The target was the archaeal ribonuclease VapC.

Target sequence: MTEHYYFDTSIWIDIYDKRGYHGEAAKKLMEKIIMGDHLILYSDIIILELKKLDFSEQEILALFKIAKPDHMRRVHTSKEHIEQARKLAKERDVPLGDALHALLTRENDAQLVSRDRDFEKLKDITITKKPEDLL

Starting minibinder sequence: MSDDEVILELLFEFGEDPDDQVAFLRIFLEDVDEEERERRLDEYEELAEELGGEKAEQFREVAERLRER

Here is the predicted structure of the unmutated complex.
């Protein structure tokens, strides 16, 4: 049975950095997902969030190439997802992006992977785990 | 709202810088064939023109840069 994982932007940053315990844990999780023939899901906003953090186009493509095409899949973001995320972000006082990540993760039956404690405010929507908890 | 409308909304919500919009669309359209790429760019431009003002002007330049490459 193929398992679905959704990495928030912090995990992509950890993979890029490759240093320290956090980078090592994120890389090992990615390797485990690939070896198990599972999927890493991403939404369009991950690309935009990475660009806003000054990742170059080539750096983003290189990150995705580790798992694409066989172990990554783009998930659709709908108007309804954006509207629900805005309401949720306002109600829970969380960033719009985090709200959207949580909603897309639930919609796609995925495991959200993150170190961001903002997702504790969203645990009724989806439960977040750190990379080391999935090794 | 169509998929094309959602993409344009995400661009202006999360990626307001024109350089970021070009980079995103290059990545997003990387595996799309030329015919479908042109269809999507035409639709994005049409939708951006409906927004008007600075957004429409910016996206005209973004689309031009994408078509040059």
């Amino acid at each position: 049975m193929t398992e679905h994982y959704y990495f928030d932007t912090s995990i992509w940053i950890d993979i890029y950095d490759k240093r320290g315990y956090h980078g090592e844990a994120a890389k090992k999780l990615m390797e485990k997902i690939i070896m198990g023939d599972h999927l890493i899901l991403y939404s369009d906003i991950i690309i935009l969030e990475l660009k806003k953090l000054d990742f170059s186009e080539q750096e983003i493509l290189a990150l995705f190439k580790i798992a694409k095409p066989d172990h990554m899949r783009r998930v659709h973001t709908s108007k309804e997802h954006i509207e629900q995320a805005r309401k949720l972000a306002k109600e829970r006082d969380v960033p719009l992006g985090d709200a959207l990540h949580a909603l897309l993760t639930r919609e796609n039956d995925a495991q959200l992977v993150s170190r961001d404690r903002d997702f504790e405010k969203l645990k009724d929507i989806t439960i977040t785990k750190k990379p080391e908890d999935l090794l | 709202m169509s998929d094309d409308e959602v993409i344009l909304e995400l661009l202006f919500e999360f990626g307001e810088d024109p350089d970021d919009q070009v980079a995103f669309l290059r990545i997003f359209l990387e595996d799309v064939d030329e015919e479908e790429r042109e269809r999507r760019l035409d639709e994005y431009e049409e939708l951006a023109e409906e927004l008007g003002g600075e957004k429409a002007e910016q996206f005209r330049e973004v689309a031009e840069r994408l078509r040059e490459r």

All structures and binding outcomes described here were predicted by computer, not measured.

## Mutant 1: F28→R and E30→L

Both mutations fell in the binder's second helix, where F28 rested against target D44 and R74, and E30 only grazed target L61. The pair was predicted to improve binding and was carried forward.

R28 formed a salt bridge with target D44, despite lying beside the like-charged R74, and L30 settled against target L61. Binder L10 lost contact with target I45. Pairing an acid with a base and giving a leucine a nonpolar neighbour were both plausible gains, but their contributions could not be separated.

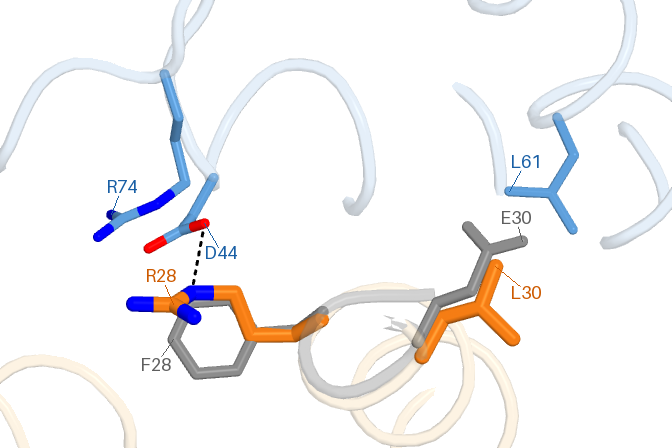
F28→R and E30→L beside target D44, L61 and R74, with old side chains in gray, new ones in orange and target residues in blue. Each close-up shows one of several predicted models, with close polar atoms joined by dashes; only those that persist from model to model count as bonds in the text.

## Mutant 2: F14→L and R28→Y

In the best design so far, F14 of the first helix lay in a hydrophobic patch of target I45, L48, L96, G97 and L100, while R28 paired with target D44. The mutant was predicted to bind far worse and was discarded.

It could not be placed reliably on the target. Leucine may have underfilled the patch, and tyrosine lacked the charge for a salt bridge, so either mutation could have been responsible.

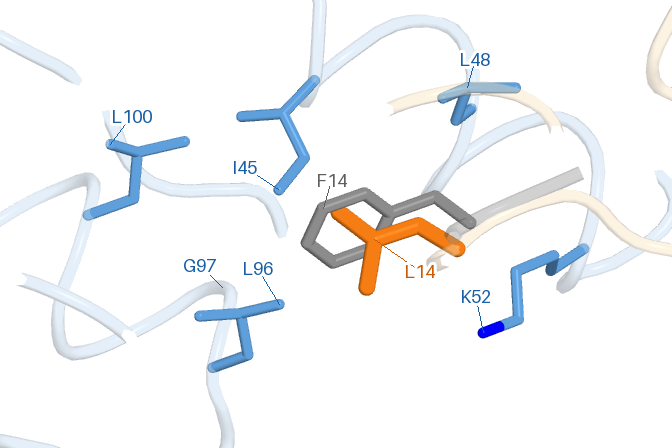
F14→L among target I45, L48, L96, G97 and L100.

## Mutant 3: F14→Y

This mutation added a hydroxyl to the binder ring that sat among target I45, L48, L96, G97 and L100. The predicted effect was negative, and phenylalanine stayed.

Y14 still touched target I45, L48 and L96 and made a hydrogen bond to the G97 backbone, but it no longer reached L100. Elsewhere, binder D3 gained contact with target H76, and binder L10 with target I45. The hydrogen bond probably did not repay the cost of stripping water from a hydroxyl in such nonpolar surroundings.

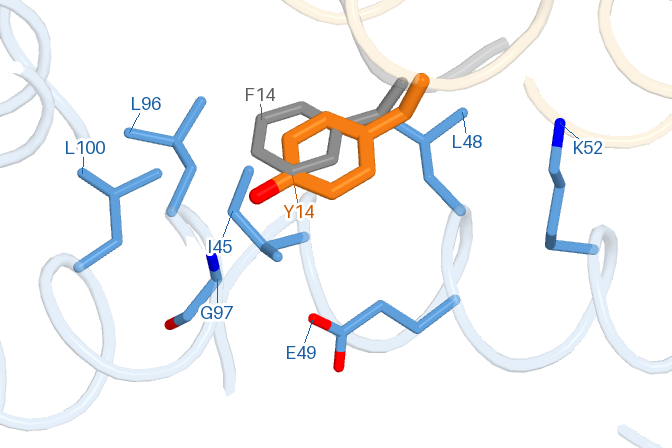
F14→Y with target I45, L48, L96, G97 and L100 around it.

## Mutant 4: L10→T and I27→W

L10, in the binder's first helix, touched target T77 and I82. I27, in the second, nestled among target I47, E57, I60 and L61. Replacing both was predicted to impair binding severely, and neither mutation was kept.

No dependable bound structure emerged. Threonine offered less nonpolar surface and is a poorer helix former than leucine, while tryptophan may have been too large for the space around I27.

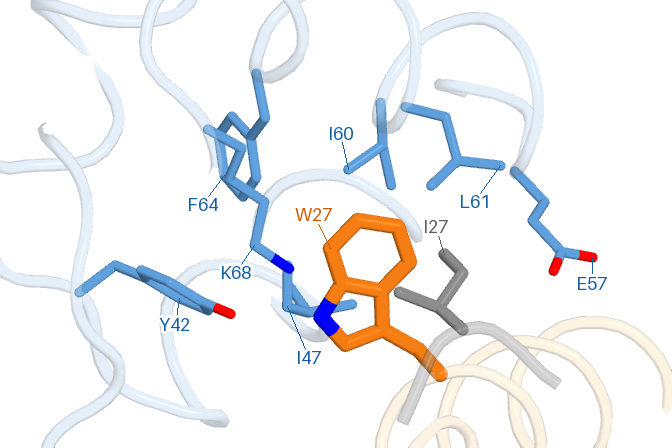
I27→W near target I47, E57, I60, L61 and F64.

## Mutant 5: F14→E

Glutamate replaced the binder phenylalanine that covered the target patch around I45, L48 and L96. The predicted effect was strongly negative, so F14 was retained.

The binding position became uncertain. The likely cause was the loss of a broad nonpolar face, compounded by the cost of burying a charge. Together with the milder penalty for tyrosine, this suggested that the patch disfavoured polar groups, especially charged ones.

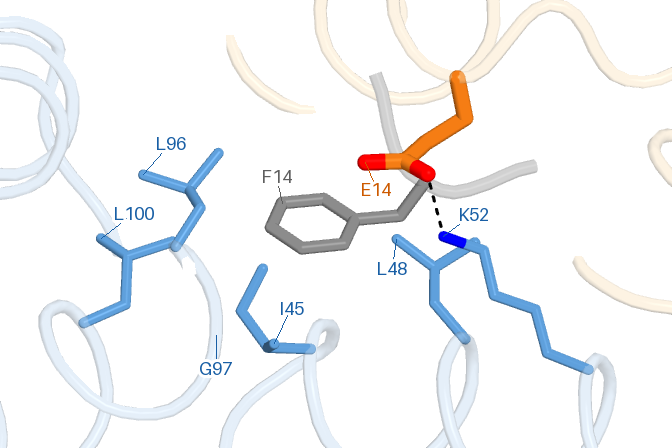
F14→E next to target I45, L48, K52, L96 and L100.

## Mutant 6: D3→E and I7→V

Both residues belonged to the binder's first helix and made only glancing contact, D3 with target H76 and I7 with target D44. This mutant was predicted to bind better and became the best design so far.

E3 formed a salt bridge with target R74 and lay against H76. V7 remained marginal, and binder A23 lost a contact with target E57. Glutamate's extra methylene probably brought the charge within reach of R74, although a contribution from valine could not be excluded.

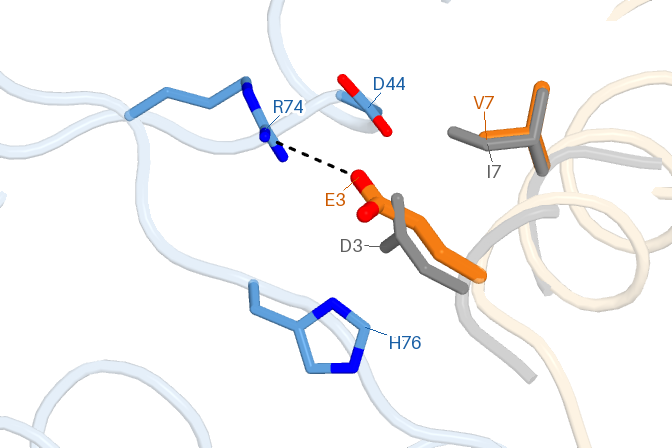
D3→E and I7→V with target D44, R74 and H76.

## Mutant 7: E34→D

E34 sat in the binder's third helix and had no lasting contact with the target. The predicted effect of shortening it was essentially neutral, and the mutation was not adopted.

D34 also stayed clear of the target. With the charge preserved and the site outside the interface, there was probably little to gain or lose.

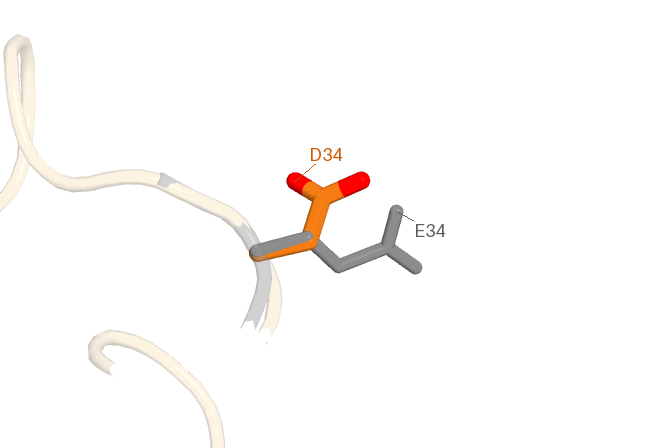
E34→D, with no target residue near enough to be shown.

## Mutant 8: E9→V and L10→Y

In the first helix, binder E9 formed salt bridges with target K79 and R86 and touched I82. Its neighbour L10 lay against target I45, T77 and I82. These mutations were predicted to impair binding greatly and were dropped.

V9 kept only the I82 contact. Y10 spread across target D44, I45, L48, T77 and L100 and hydrogen-bonded to T77. Meanwhile, binder F14 lost target G97 and L100, and binder R28 no longer rested on target R74. Tyrosine may have crowded F14 out of part of its patch, though the missing salt bridges offered an equally reasonable explanation.

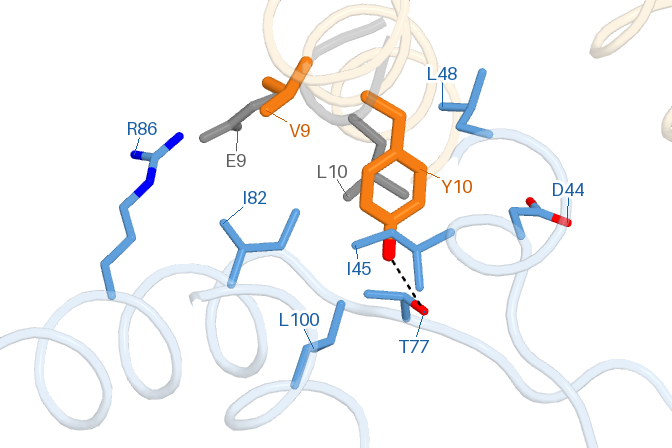
E9→V and L10→Y among target D44, I45, L48, T77, I82, R86 and L100.

## Mutant 9: L30→M

In the best design so far, L30 of the second helix only brushed target L61. Methionine was predicted to leave binding about the same, so leucine remained.

M30 made fuller contact with L61. The two nonpolar side chains appeared interchangeable here, perhaps because methionine's reach was offset by the cost of ordering its flexible chain.

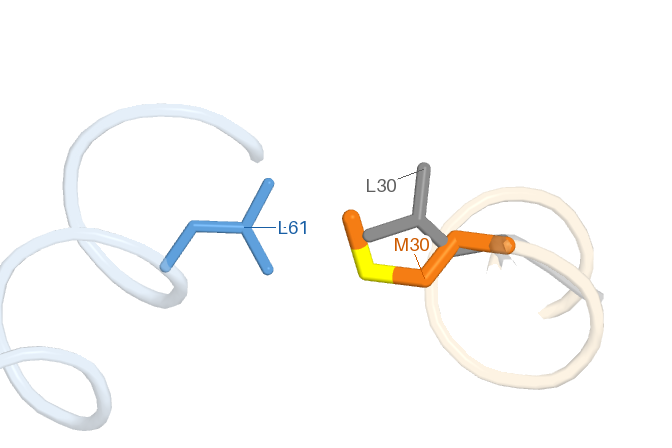
L30→M beside target L61.

## Mutant 10: D20→S and R26→M

On the binder's second helix, D20 lay against target K51 and R26 against target E57, each facing an opposite charge. The mutant was predicted to bind worse and was set aside.

S20 and M26 touched the same partners, and binder R69 gained a salt bridge with target E57. Contact alone therefore did not explain the decline. Neutralizing one or both positions may have removed electrostatic attraction that the new bridge did not replace.

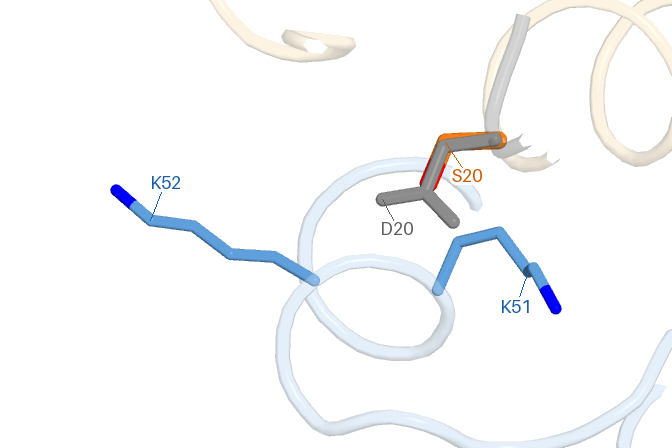
D20→S near target K51 and K52.

## Mutant 11: V6→L

V6, in the binder's first helix, fitted against target T77, S78 and K79, where a loop ran into a helix. Leucine had a large negative predicted effect and was not kept.

L6 touched target S78 and K79 but lost T77. Binder E3 also parted from target H76, and binder E9 lost both its contact with target I82 and its salt bridge with R86. The longer side chain probably pushed the helix away from a close-fitting surface, disturbing the turns on either side.

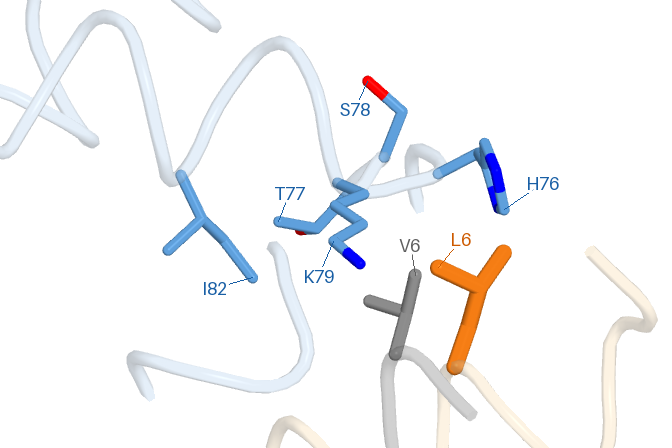
V6→L with target H76, T77, S78, K79 and I82.

## Mutant 12: L11→F and R28→K

Binder L11, in the first helix, scarcely reached target L48, while binder R28 bridged to target D44 and lay alongside R74. The double mutant was predicted to bind far worse, leaving the best design so far unchanged.

Its placement was too uncertain to assign contacts. Lysine preserved the charge but lacked arginine's flat guanidinium group, which can grip both oxygens of a carboxylate. That difference may have mattered, or the ring at position 11 may have lacked room.

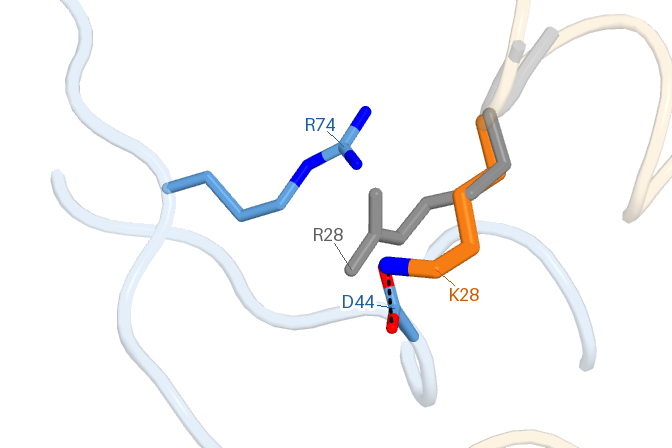
R28→K beside target D44 and R74.

## Mutant 13: D17→N

D17 lay in the loop between the binder's first two helices, without a persistent target partner. Exchanging its acid for an amide was predicted to improve binding, and the mutation was carried forward.

N17 made no regular target contact either, but its neighbour E16 now met target K52 in a salt bridge. The benefit was thus probably indirect: removing an adjacent negative charge may have let the loop settle with E16 facing the lysine.

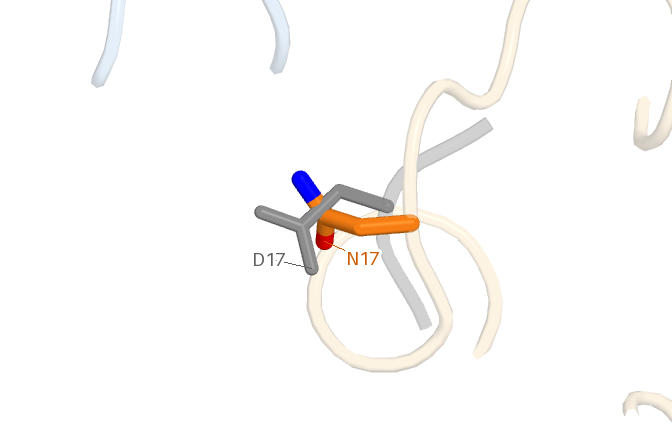
D17→N, with no target residue within drawing distance.

## Mutant 14: V6→Y and A23→K

Binder V6 touched target T77 and S78, and binder A23, in the second helix, sat against target K51. Enlarging both had a strongly negative predicted effect, and both mutations were rejected.

No trustworthy arrangement of the complex was found. Tyrosine may have overfilled a site where leucine had already fared poorly, and K23 would have brought a long, positive side chain close to the target's own lysine.

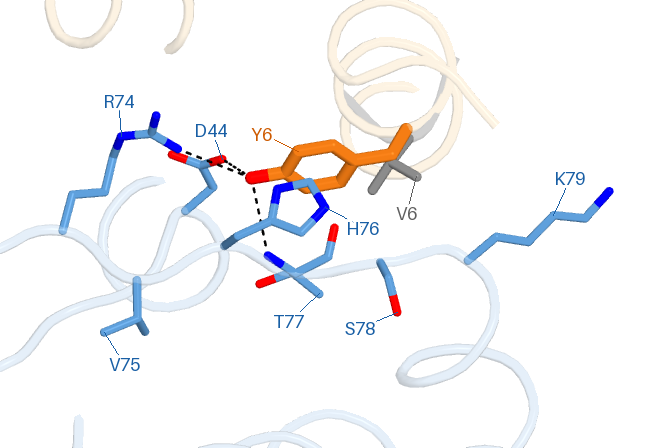
V6→Y near target R74, H76, T77, S78 and K79.

## Mutant 15: M1→S

M1, just ahead of the binder's first helix, leaned on target K79. The serine mutant was predicted to bind better and became the best design so far.

S1 had no stable hold on the target. However, target K79 exchanged its salt bridge with binder E9 for one with binder E5, and binder V6 gained contact with target I82. Removing the long methionine may have freed K79 to change partners and let the helix sit closer.

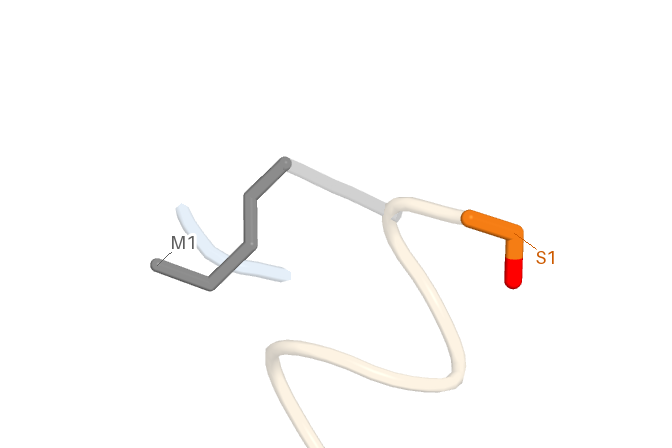
M1→S, with the old binder laid onto the new pose and no target residue close enough to draw.

## Mutant 16: E5→K

E5, in the binder's first helix, now lay against target K79 and formed a salt bridge with it. Reversing its charge was predicted to impair binding, so glutamate stayed.

K5 found no lasting partner, and binder V6 lost its contact with target I82. Attraction had probably given way to repulsion, supporting the idea that the pairing with K79 helped to seat this end of the helix.

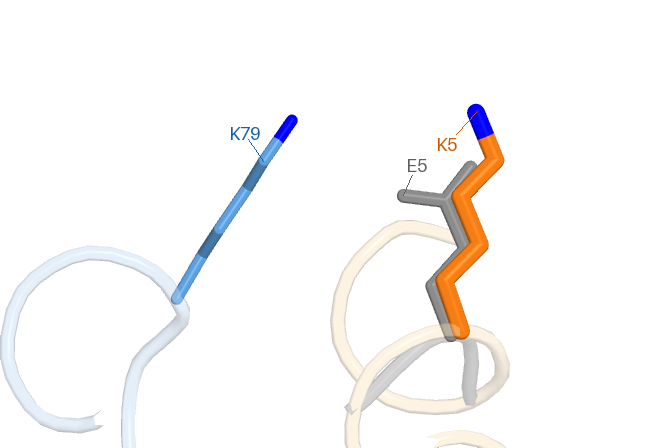
E5→K beside target K79.

## Mutant 17: R26→F

Binder R26 rested on target E57 and, in the best design so far, formed a salt bridge with it. With phenylalanine in its place, the binder was predicted to bind far worse, and arginine was retained.

The mutant's position on the target could not be established. An aromatic ring could not replace the ion pair, and because this mutation stood alone, it suggested that R26→M had contributed to the decline of mutant 10.

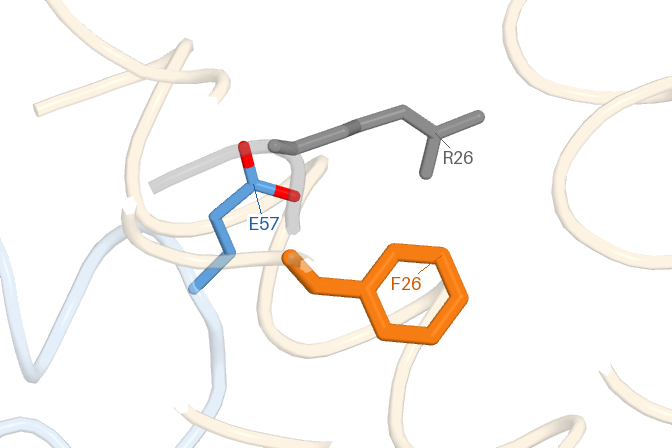
R26→F beside target E57, with the mutant laid onto the earlier design's pose.

## Mutant 18: L11→Y and R26→H

Binder L11 lay at the fringe of target L48, and binder R26 was paired with target E57. Together, the mutations were predicted to impair binding severely, and neither was adopted.

No reliable complex was obtained. Histidine, shorter than arginine and mostly uncharged at neutral pH, probably could not sustain the salt bridge. An aromatic residue at position 11 again accompanied a large decline, but it was never tested alone.

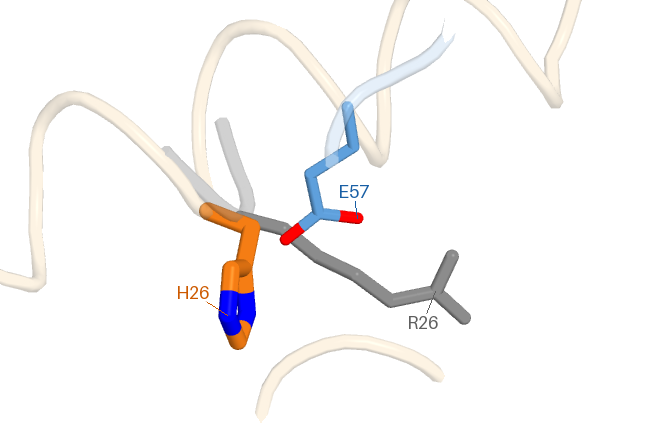
R26→H next to target E57.

## The final design

The best design overall was mutant 15, which carried M1→S, D3→E, I7→V, D17→N, F28→R and E30→L. It was predicted to bind far better than the starting design, and its interface was modelled with confidence.

Final sequence: SSEDEVVLELLFEFGENPDDQVAFLRIRLLDVDEEERERRLDEYEELAEELGGEKAEQFREVAERLRER

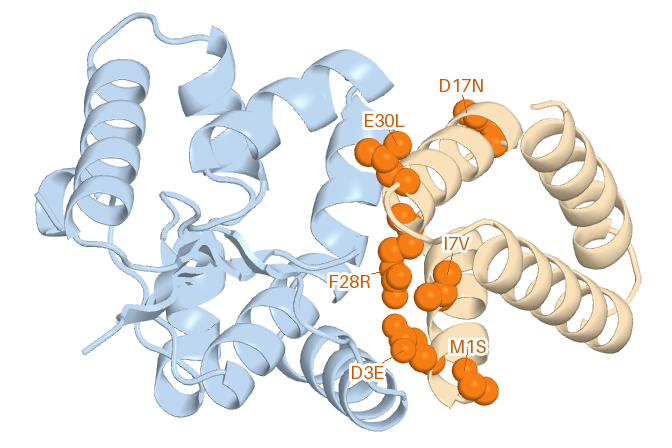
The final complex, with the target in pale blue, the binder in pale orange and side chains that differ from the start as orange spheres.

## What the predictions favoured

The predictions favoured a close-fitting nonpolar centre on two binder helices. On the first, F14 covered target I45, L48, L96, G97 and L100, L10 met target I45, T77 and I82, and the compact V6 fitted against target T77 to K79 and I82. On the second, F24, which was never varied, lay on target D44, I47 and L48, and I27 sat among target I47, I60 and L61. Leucine and methionine served about equally at binder position 30.

Around that centre, the favoured charges complemented the target's. Binder E3, E5 and E16 paired with target R74, K79 and K52 respectively, and binder E9 and E13 with target R86. Binder R26 and R28 answered target E57 and D44. Serine at position 1 and asparagine at 17 appeared to help indirectly, by letting nearby acids reach their partners.

The clearest things to avoid in the binder, each shown by a single mutation, were a polar or charged group at position 14, extra bulk at 6, a positive charge at 5 and an aromatic ring in place of R26. Replacing E9, L10, D20, A23, I27 or R28, or making position 11 aromatic, was also predicted to impair binding, but only in double mutants where the blame could not be assigned.